# A minibinder on the Piwi PAZ domain

The binder covered a patch of the PAZ domain of Drosophila melanogaster Piwi where several strands and a helix present aromatic and aliphatic side chains, bordered by more polar loops. Every structure and outcome here reflects a computed view of the interface, and none was measured in a laboratory.

Target sequence: TIYDIMRRCSHNPARHQDEVRVNVLDLIVLTDYNNRTYRINDVDFGQTPKSTFSCKGRDISFVEYYLTKYNIRIRDHNQPLLISKNRDKALKTNASELVVLIPELCRVTG

Starting binder, 73 residues: QQYINPDGKLSLVQFIFFYNVMLDEGADPREIMAFLRQVARNPNTAARARRYARRYLRYYRRANGEADEDDDG

Modelled complex:
Amino acid sequence: TIYDIMRRCSHNPARHQDEVRVNVLDLIVLTDYNNRTYRINDVDFGQTPKSTFSCKGRDISFVEYYLTKYNIRIRDHNQPLLISKNRDKALKTNASELVVLIPELCRVTG
Amino acid sequence: QQYINPDGKLSLVQFIFFYNVMLDEGADPREIMAFLRQVARNPNTAARARRYARRYLRYYRRANGEADEDDDG
């Protein structure tokens, strides 16, 4: 998984984020829960699966959403988040051009 | 229009995820537009999130030919 790649990167805080980016950007990943593939365009180290958002008048985290929607337990609540951007014709529609991914749930293809 | 409380900060990642949740759950286009308007008008939302919200809102307006108002009808 992308999570495993990140765990193998340097433990030196000054170098960790750059090594993670070098090793994960532009990889193609598969998310089994929806059977889709994505290209990783960015890593957001300022957000974690514990980050919340409001949904229909209540605050819900990524952790809670994946558990309720997919019956998937995210184990590491402090991992960074991934951003995938579809740069082709998706920009001409309301289709989701940007997607947030959880490294623990992303398997590298190929 | 209680999908999100814009009084707090909304990061780009939070905006992306919530927008995708609305699409996946098949939310009414008018509900999506209301959310996009709230994001676009709130200065506490990340600048990039506000920019995407405005772009998506323009798409919905062109695609549907709708006025900016849907709750008084």

The binder's helix 1 lay against target F53, F62, Y65, I83 and V100, while its helix 3 met target K85 and the stretch from T93 to L98. Each round mutated the baseline, meaning the best binder so far, and mutations were carried forward only when they improved on it.

## Helix 1 and its flanks

Following N20Y and L23Y in round 1, the complex showed impaired predicted binding. Binder N20 had hydrogen-bonded to target S96 and the L98 backbone, and binder L23 had rested on that same serine. The variant could not be placed reliably, so crowding by the rings was only a plausible explanation.

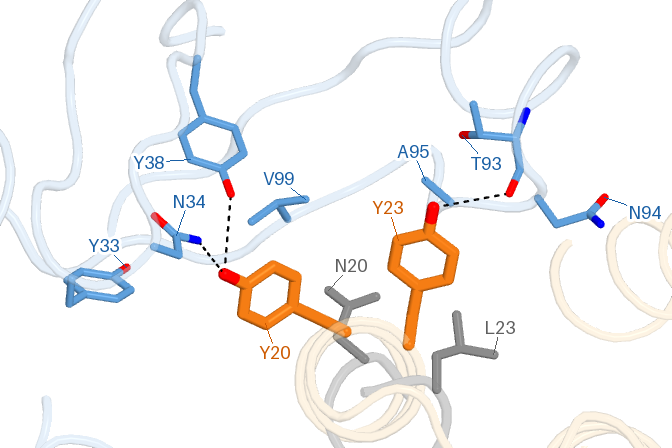
N20Y and L23Y with target residues including T93, N94, A95 and V99; old side chains are gray, new ones orange and target residues blue. Here and below, any dashes link polar atoms that lie close in one sampled model; a bond that most other predictions lack is treated as absent in the text.

In round 2, V13A and F18Y rendered the binder neither more nor less potent in the prediction. Binder V13 had reached target D44, Q47, F62, I83 and V100, whereas alanine kept only Q47. The new tyrosine still met target F53 and C55. Fresh backbone hydrogen bonds from the binder's N-terminal loop to target S54 and K56 may have compensated.

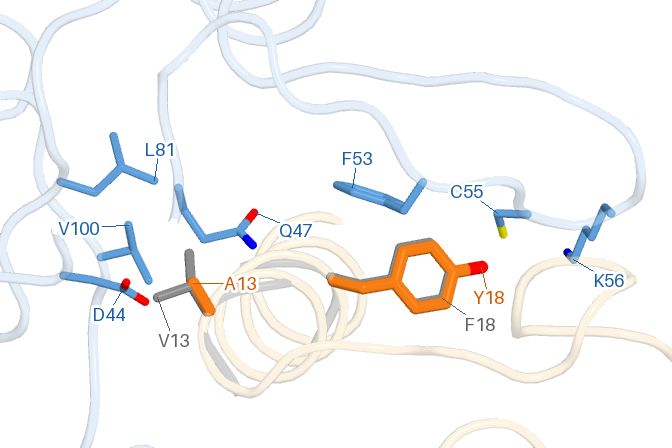
V13A and F18Y with target D44, Q47, F53, C55 and V100.

In silico, the affinity of round 3's Y3N, Q14L and Y60H variant was on par with the baseline. Binder position 14 traded a hydrogen bond to the target T52 backbone for packing that included target F53 and F62, while binder N3 now bonded to target T52. It looked like an even exchange.

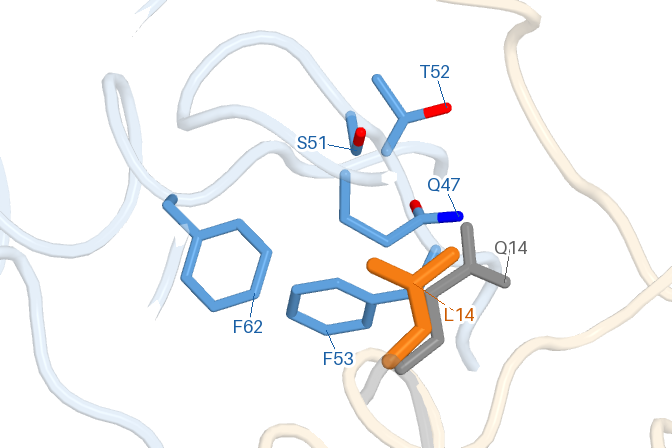
Q14L with target Q47, S51, T52, F53 and F62.

Under Q2F and N20Q in round 4, the interaction was predicted to be unaffected. The longer amide kept the bond to target S96 but lost the L98 backbone, a loss perhaps offset by binder F2 settling against target C55 and I60.

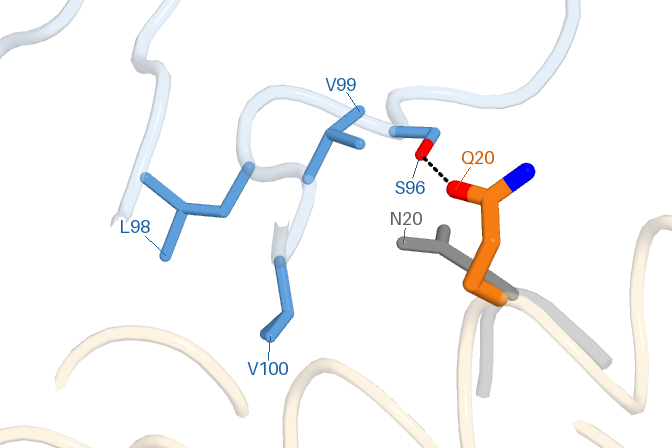
N20Q with target S96, L98, V99 and V100.

## The aromatic patch and the neighbouring strand

For binding, round 5's F17M, Y52A and Y60W were computed to be neutral. Methionine retained target F53, F62, Y65 and V100, giving up Y66. The binder shifted, and alanine left target K85, E97 and L98, although binder W60 picked up target N94 and L98, possibly standing in for the missing ring.

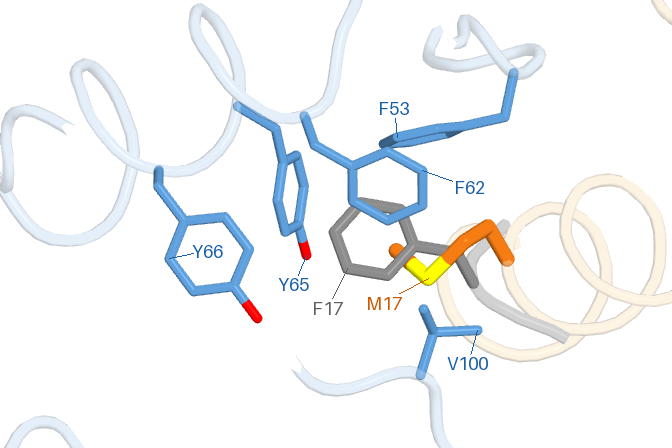
F17M with target F53, F62, Y65, Y66 and V100.

Following F17M, V21L and A47P in round 6, the complex showed improved predicted binding, and this became the baseline. Binder V21 had touched only target Y65; the longer leucine also reached F53 and C55. Binder M17 packed as in round 5, and P47 made no lasting contact. Fuller coverage of the hydrophobic patch seemed a likely reason, though no mutation was tested alone.

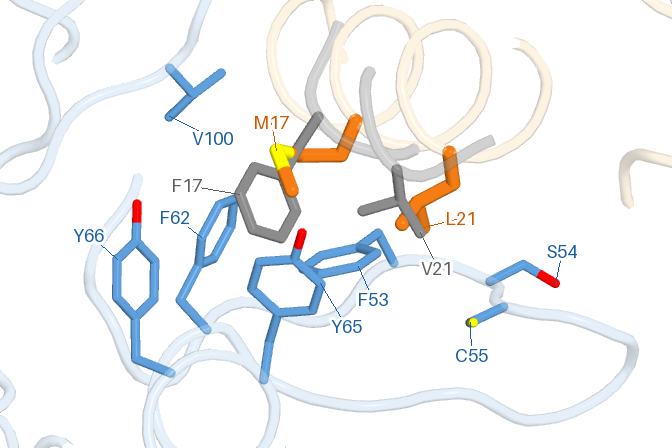
F17M and V21L with target F53, C55, F62, Y65 and V100.

In round 7, F18H and R48H rendered the binder less potent, as modelled. Binder H18 only grazed target S54, where phenylalanine had packed, and binder H48 lost arginine's salt bridge to target D42. Histidine, shorter and mostly uncharged, was probably a poor partner for that carboxylate.

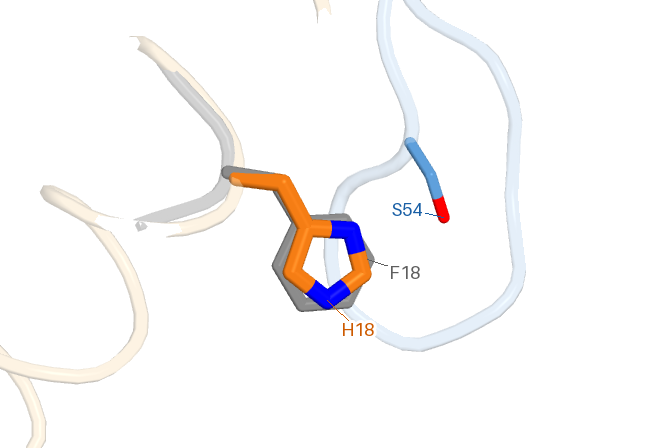
F18H with target S54.

In silico, round 8's G8K, F18Q and E25D variant matched the baseline's affinity. Binder Q18 stayed against target S54 and bonded to its backbone, suggesting that this site needed no ring. Binder D25 fell short of target K56, which glutamate had reached, and binder K8 merely brushed target T52.

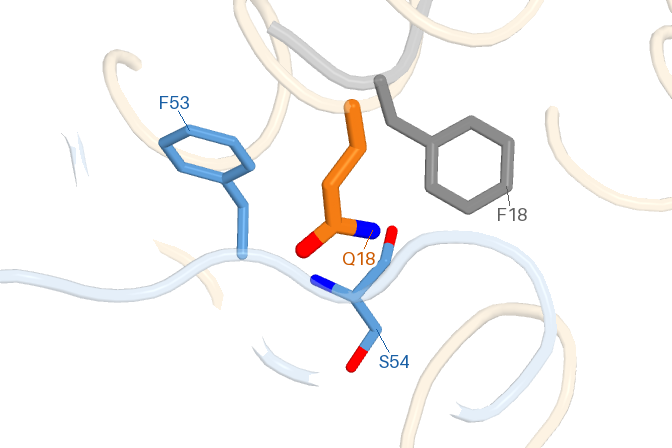
F18Q with target F53 and S54.

Under L21W and Y56N in round 9, the interaction was predicted to be strongly disfavoured. Binder L21 had fitted among target F53, C55 and Y65, and binder Y56 had lain on target E97. No dependable arrangement emerged; the indole may have been too large, or the lost tyrosine may have mattered.

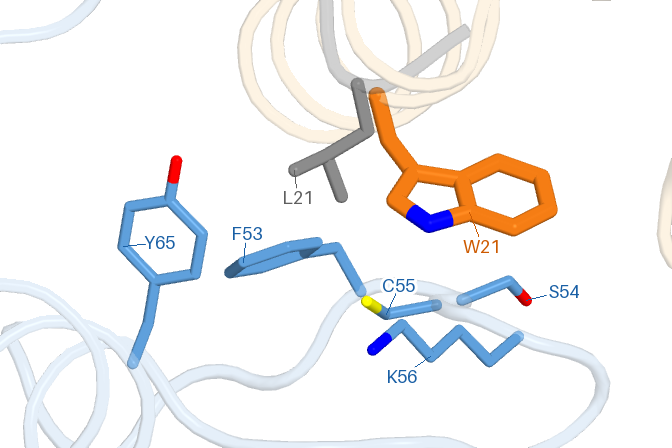
L21W with target F53, S54, C55, K56 and Y65.

## The rim of the interface

For predicted binding, round 10's F18Q, L23V and R30E were neutral. Glutamine again held target S54, and binder E30 stayed clear of the target. Valine largely gave up leucine's packing on target A95 and S96, so that loop contact appeared dispensable.

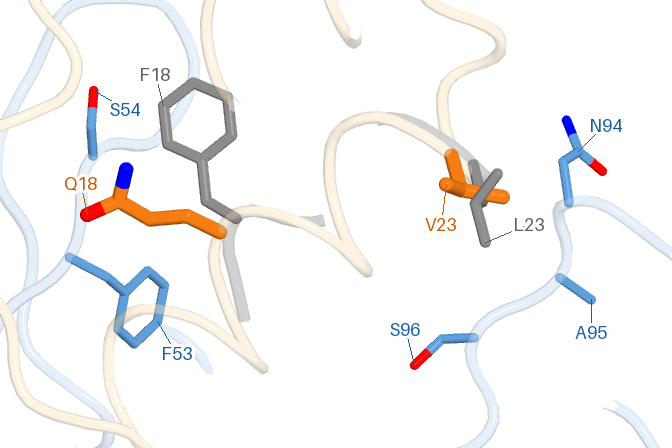
L23V and F18Q with target F53, S54, N94, A95 and S96.

Following G8K, E25D and Y60W in round 11, modelled binding improved, and all three entered the baseline. The contacts did not explain why. Binder K8 had no stable partner, D25 loosened from target K56, and binder W60 lost tyrosine's hydrogen bond and packing with target N94. Elsewhere, binder Y56 gained target L98.

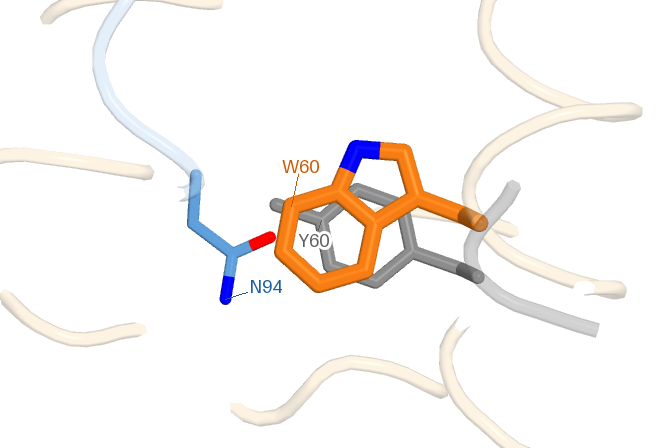
Y60W with target N94.

## Helices 1 and 3 across the strands

In round 12, V13T, L23V and Y52P rendered the binder far less potent in the prediction. Binder V13 had packed against target Q47, F62 and V100, and binder Y52 against target K85 and L98. The new placement was uncertain. Proline could have disrupted helix 3, and threonine's hydroxyl may have suited its largely nonpolar site poorly.

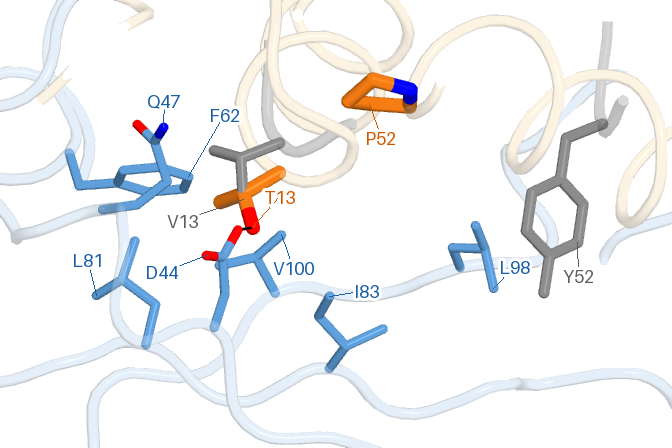
V13T and Y52P with target Q47, F62, I83, L98 and V100.

In silico, the affinity of round 13's M17F, N20Q and L23A variant declined sharply. The binder moved: its F17 gained target Y66 but lost V100, and its Q20 bonded to the backbone of target V100 instead of L98. Binder A23 skimmed target L91 and K92. Binder F17 and Q20 had been tolerated together in round 4, so context probably mattered, perhaps the larger neighbouring L21.

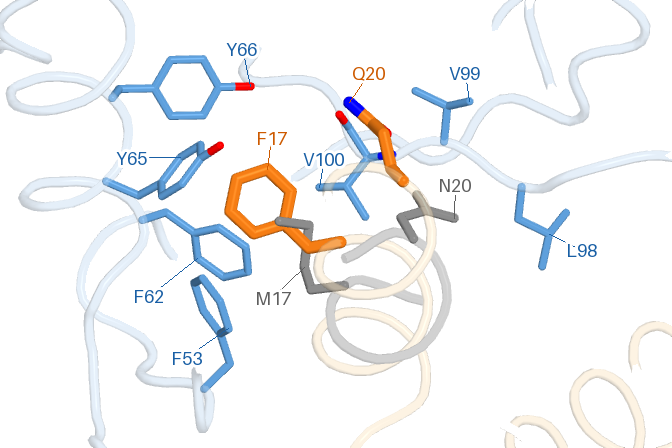
M17F and N20Q with target F53, Y65, Y66, L98 and V100.

Under L12I and L21V in round 14, the interaction was expected to be disfavoured. Valine kept target C55 and Y65 but lost F53, and isoleucine scarcely reached target I83, where leucine had packed. This fitted round 6, although either mutation could have been responsible.

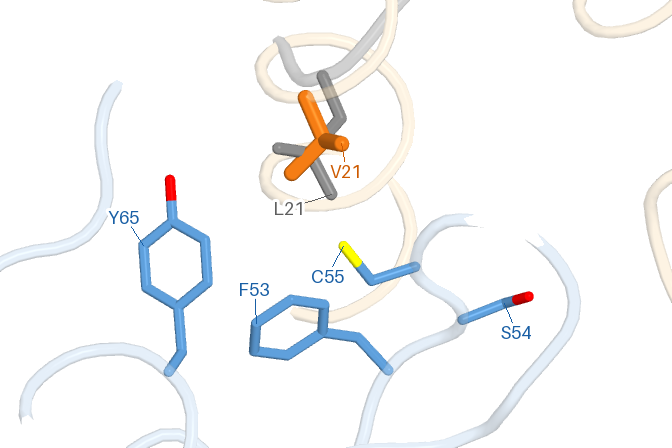
L21V with target F53, S54, C55 and Y65.

For binding, round 15's D25E and A53G were predicted to be neutral. Glutamate restored packing against target K56, while binder position 53 remained off the interface. That lysine contact seemed to count for little, unless glycine's cost to the helix masked a gain.

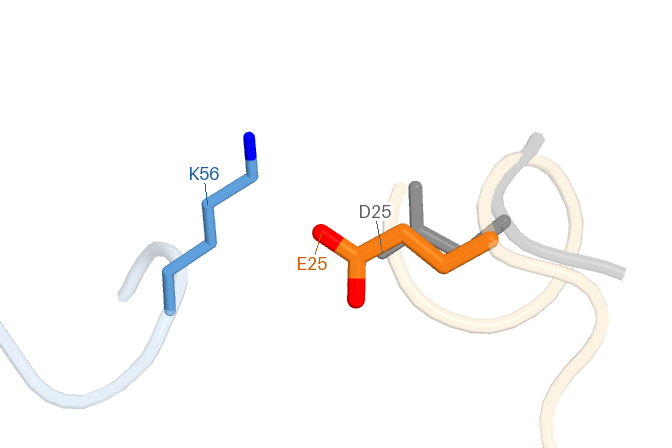
D25E with target K56.

Following A46S and Y52R in round 16, computed binding was severely impaired. Binder A46 had made no persistent contact, whereas Y52 had lain on target K85 and L98. Arginine beside that lysine could have been repelled, but the complex was too uncertain to confirm this.

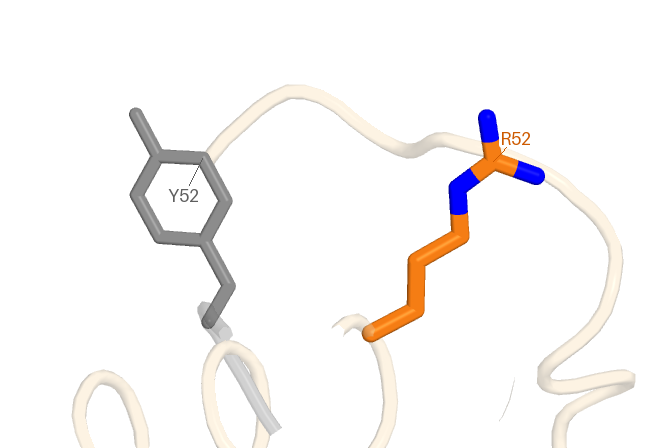
Y52R, with the old binder laid onto the new pose and no target residue close enough to draw.

In round 17, D7K and Y52P rendered the binder much less potent, as modelled. Binder position 7 stayed out of contact, and proline abandoned target K85 and L98. The binder repositioned, losing the salt bridge from its R48 to target D42. As in round 12, a distorted helix 3 was a reasonable suspect.

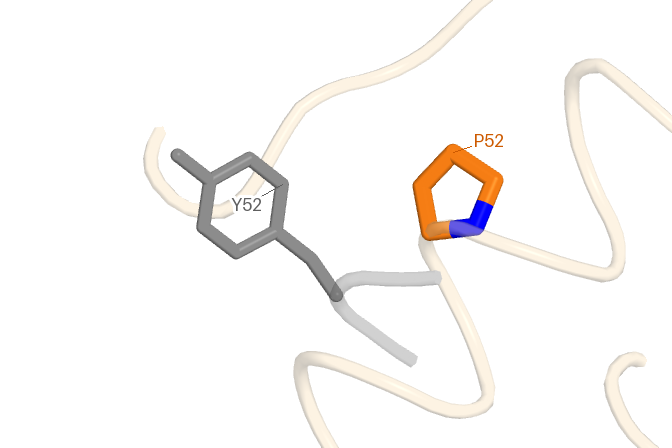
Y52P, with the old binder superposed on the new pose and no target residue near enough to show.

In silico, affinity fell far below the baseline with round 18's M17F, N20H and W60Y. In a shifted pose, phenylalanine exchanged target V100 for I60 and S61, and binder L12 and I16 both left target I83. Histidine kept the bond to the target L98 backbone and added E97, while binder Y60 found target L91. These new contacts apparently could not make up for displaced central packing.

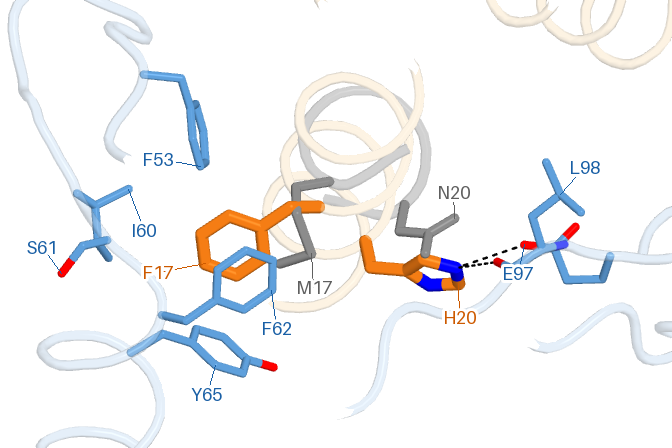
M17F and N20H with target F53, I60, F62, Y65, E97 and L98.

## The binder's periphery

Under D7N and E66L in round 19, the interaction was predicted to be favoured, and both were kept. Neither position held a stable target contact before or after. Binder Y19 regained target S96 and binder Y56 lost target L98, which hardly explained the gain. Removing negative charge may have acted indirectly.

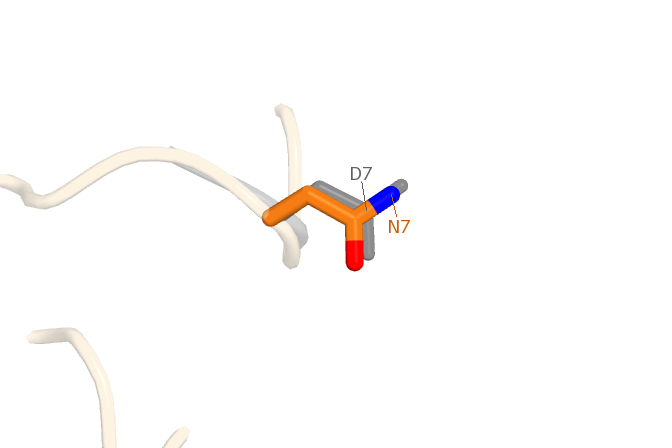
D7N, with no target residue close enough to draw.

## What this surface asks of a binder

The best design came from round 19, carried D7N, G8K, F17M, V21L, E25D, A47P, Y60W and E66L, and was predicted to bind far better than the start, with a confidently modelled interface.

Final sequence: QQYINPNKKLSLVQFIMFYNLMLDDGADPREIMAFLRQVARNPNTAPRARRYARRYLRYWRRANGLADEDDDG

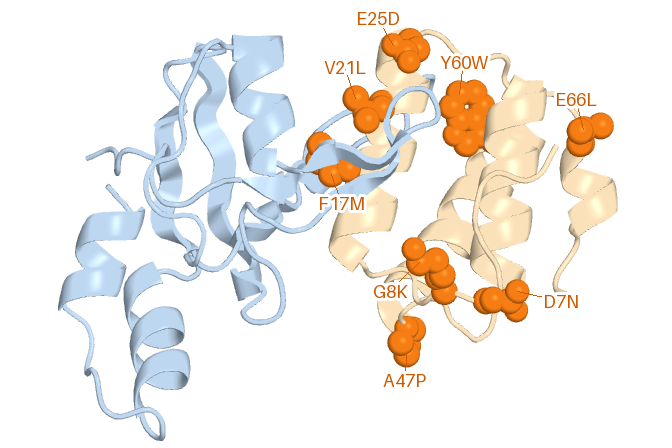
The whole final complex, with the target pale blue, the binder pale orange and side chains that differ from the start as orange spheres.

The predictions favoured a helix 1 face of medium-sized hydrophobic side chains: binder L12, V13 and I16 over the region of target I83 and V100, and binder M17 and L21 against the target's aromatic patch. Beside them, the amides of binder Q14 and N20 bonded to the backbones of target T52 and L98. On helix 3, they favoured binder R48 and R55 opposite target D42 and E97, with binder Y52, Y56 and Y59 along target K85 and the T93 to L98 stretch. Binder position 18 tolerated tyrosine or glutamine.

Because mutations always came in groups, the warnings remain inferences. The predictions argued against proline or arginine at binder position 52, rings at 20, tryptophan or a return to valine at 21, losing arginine at 48, and restoring phenylalanine at 17 while also replacing N20.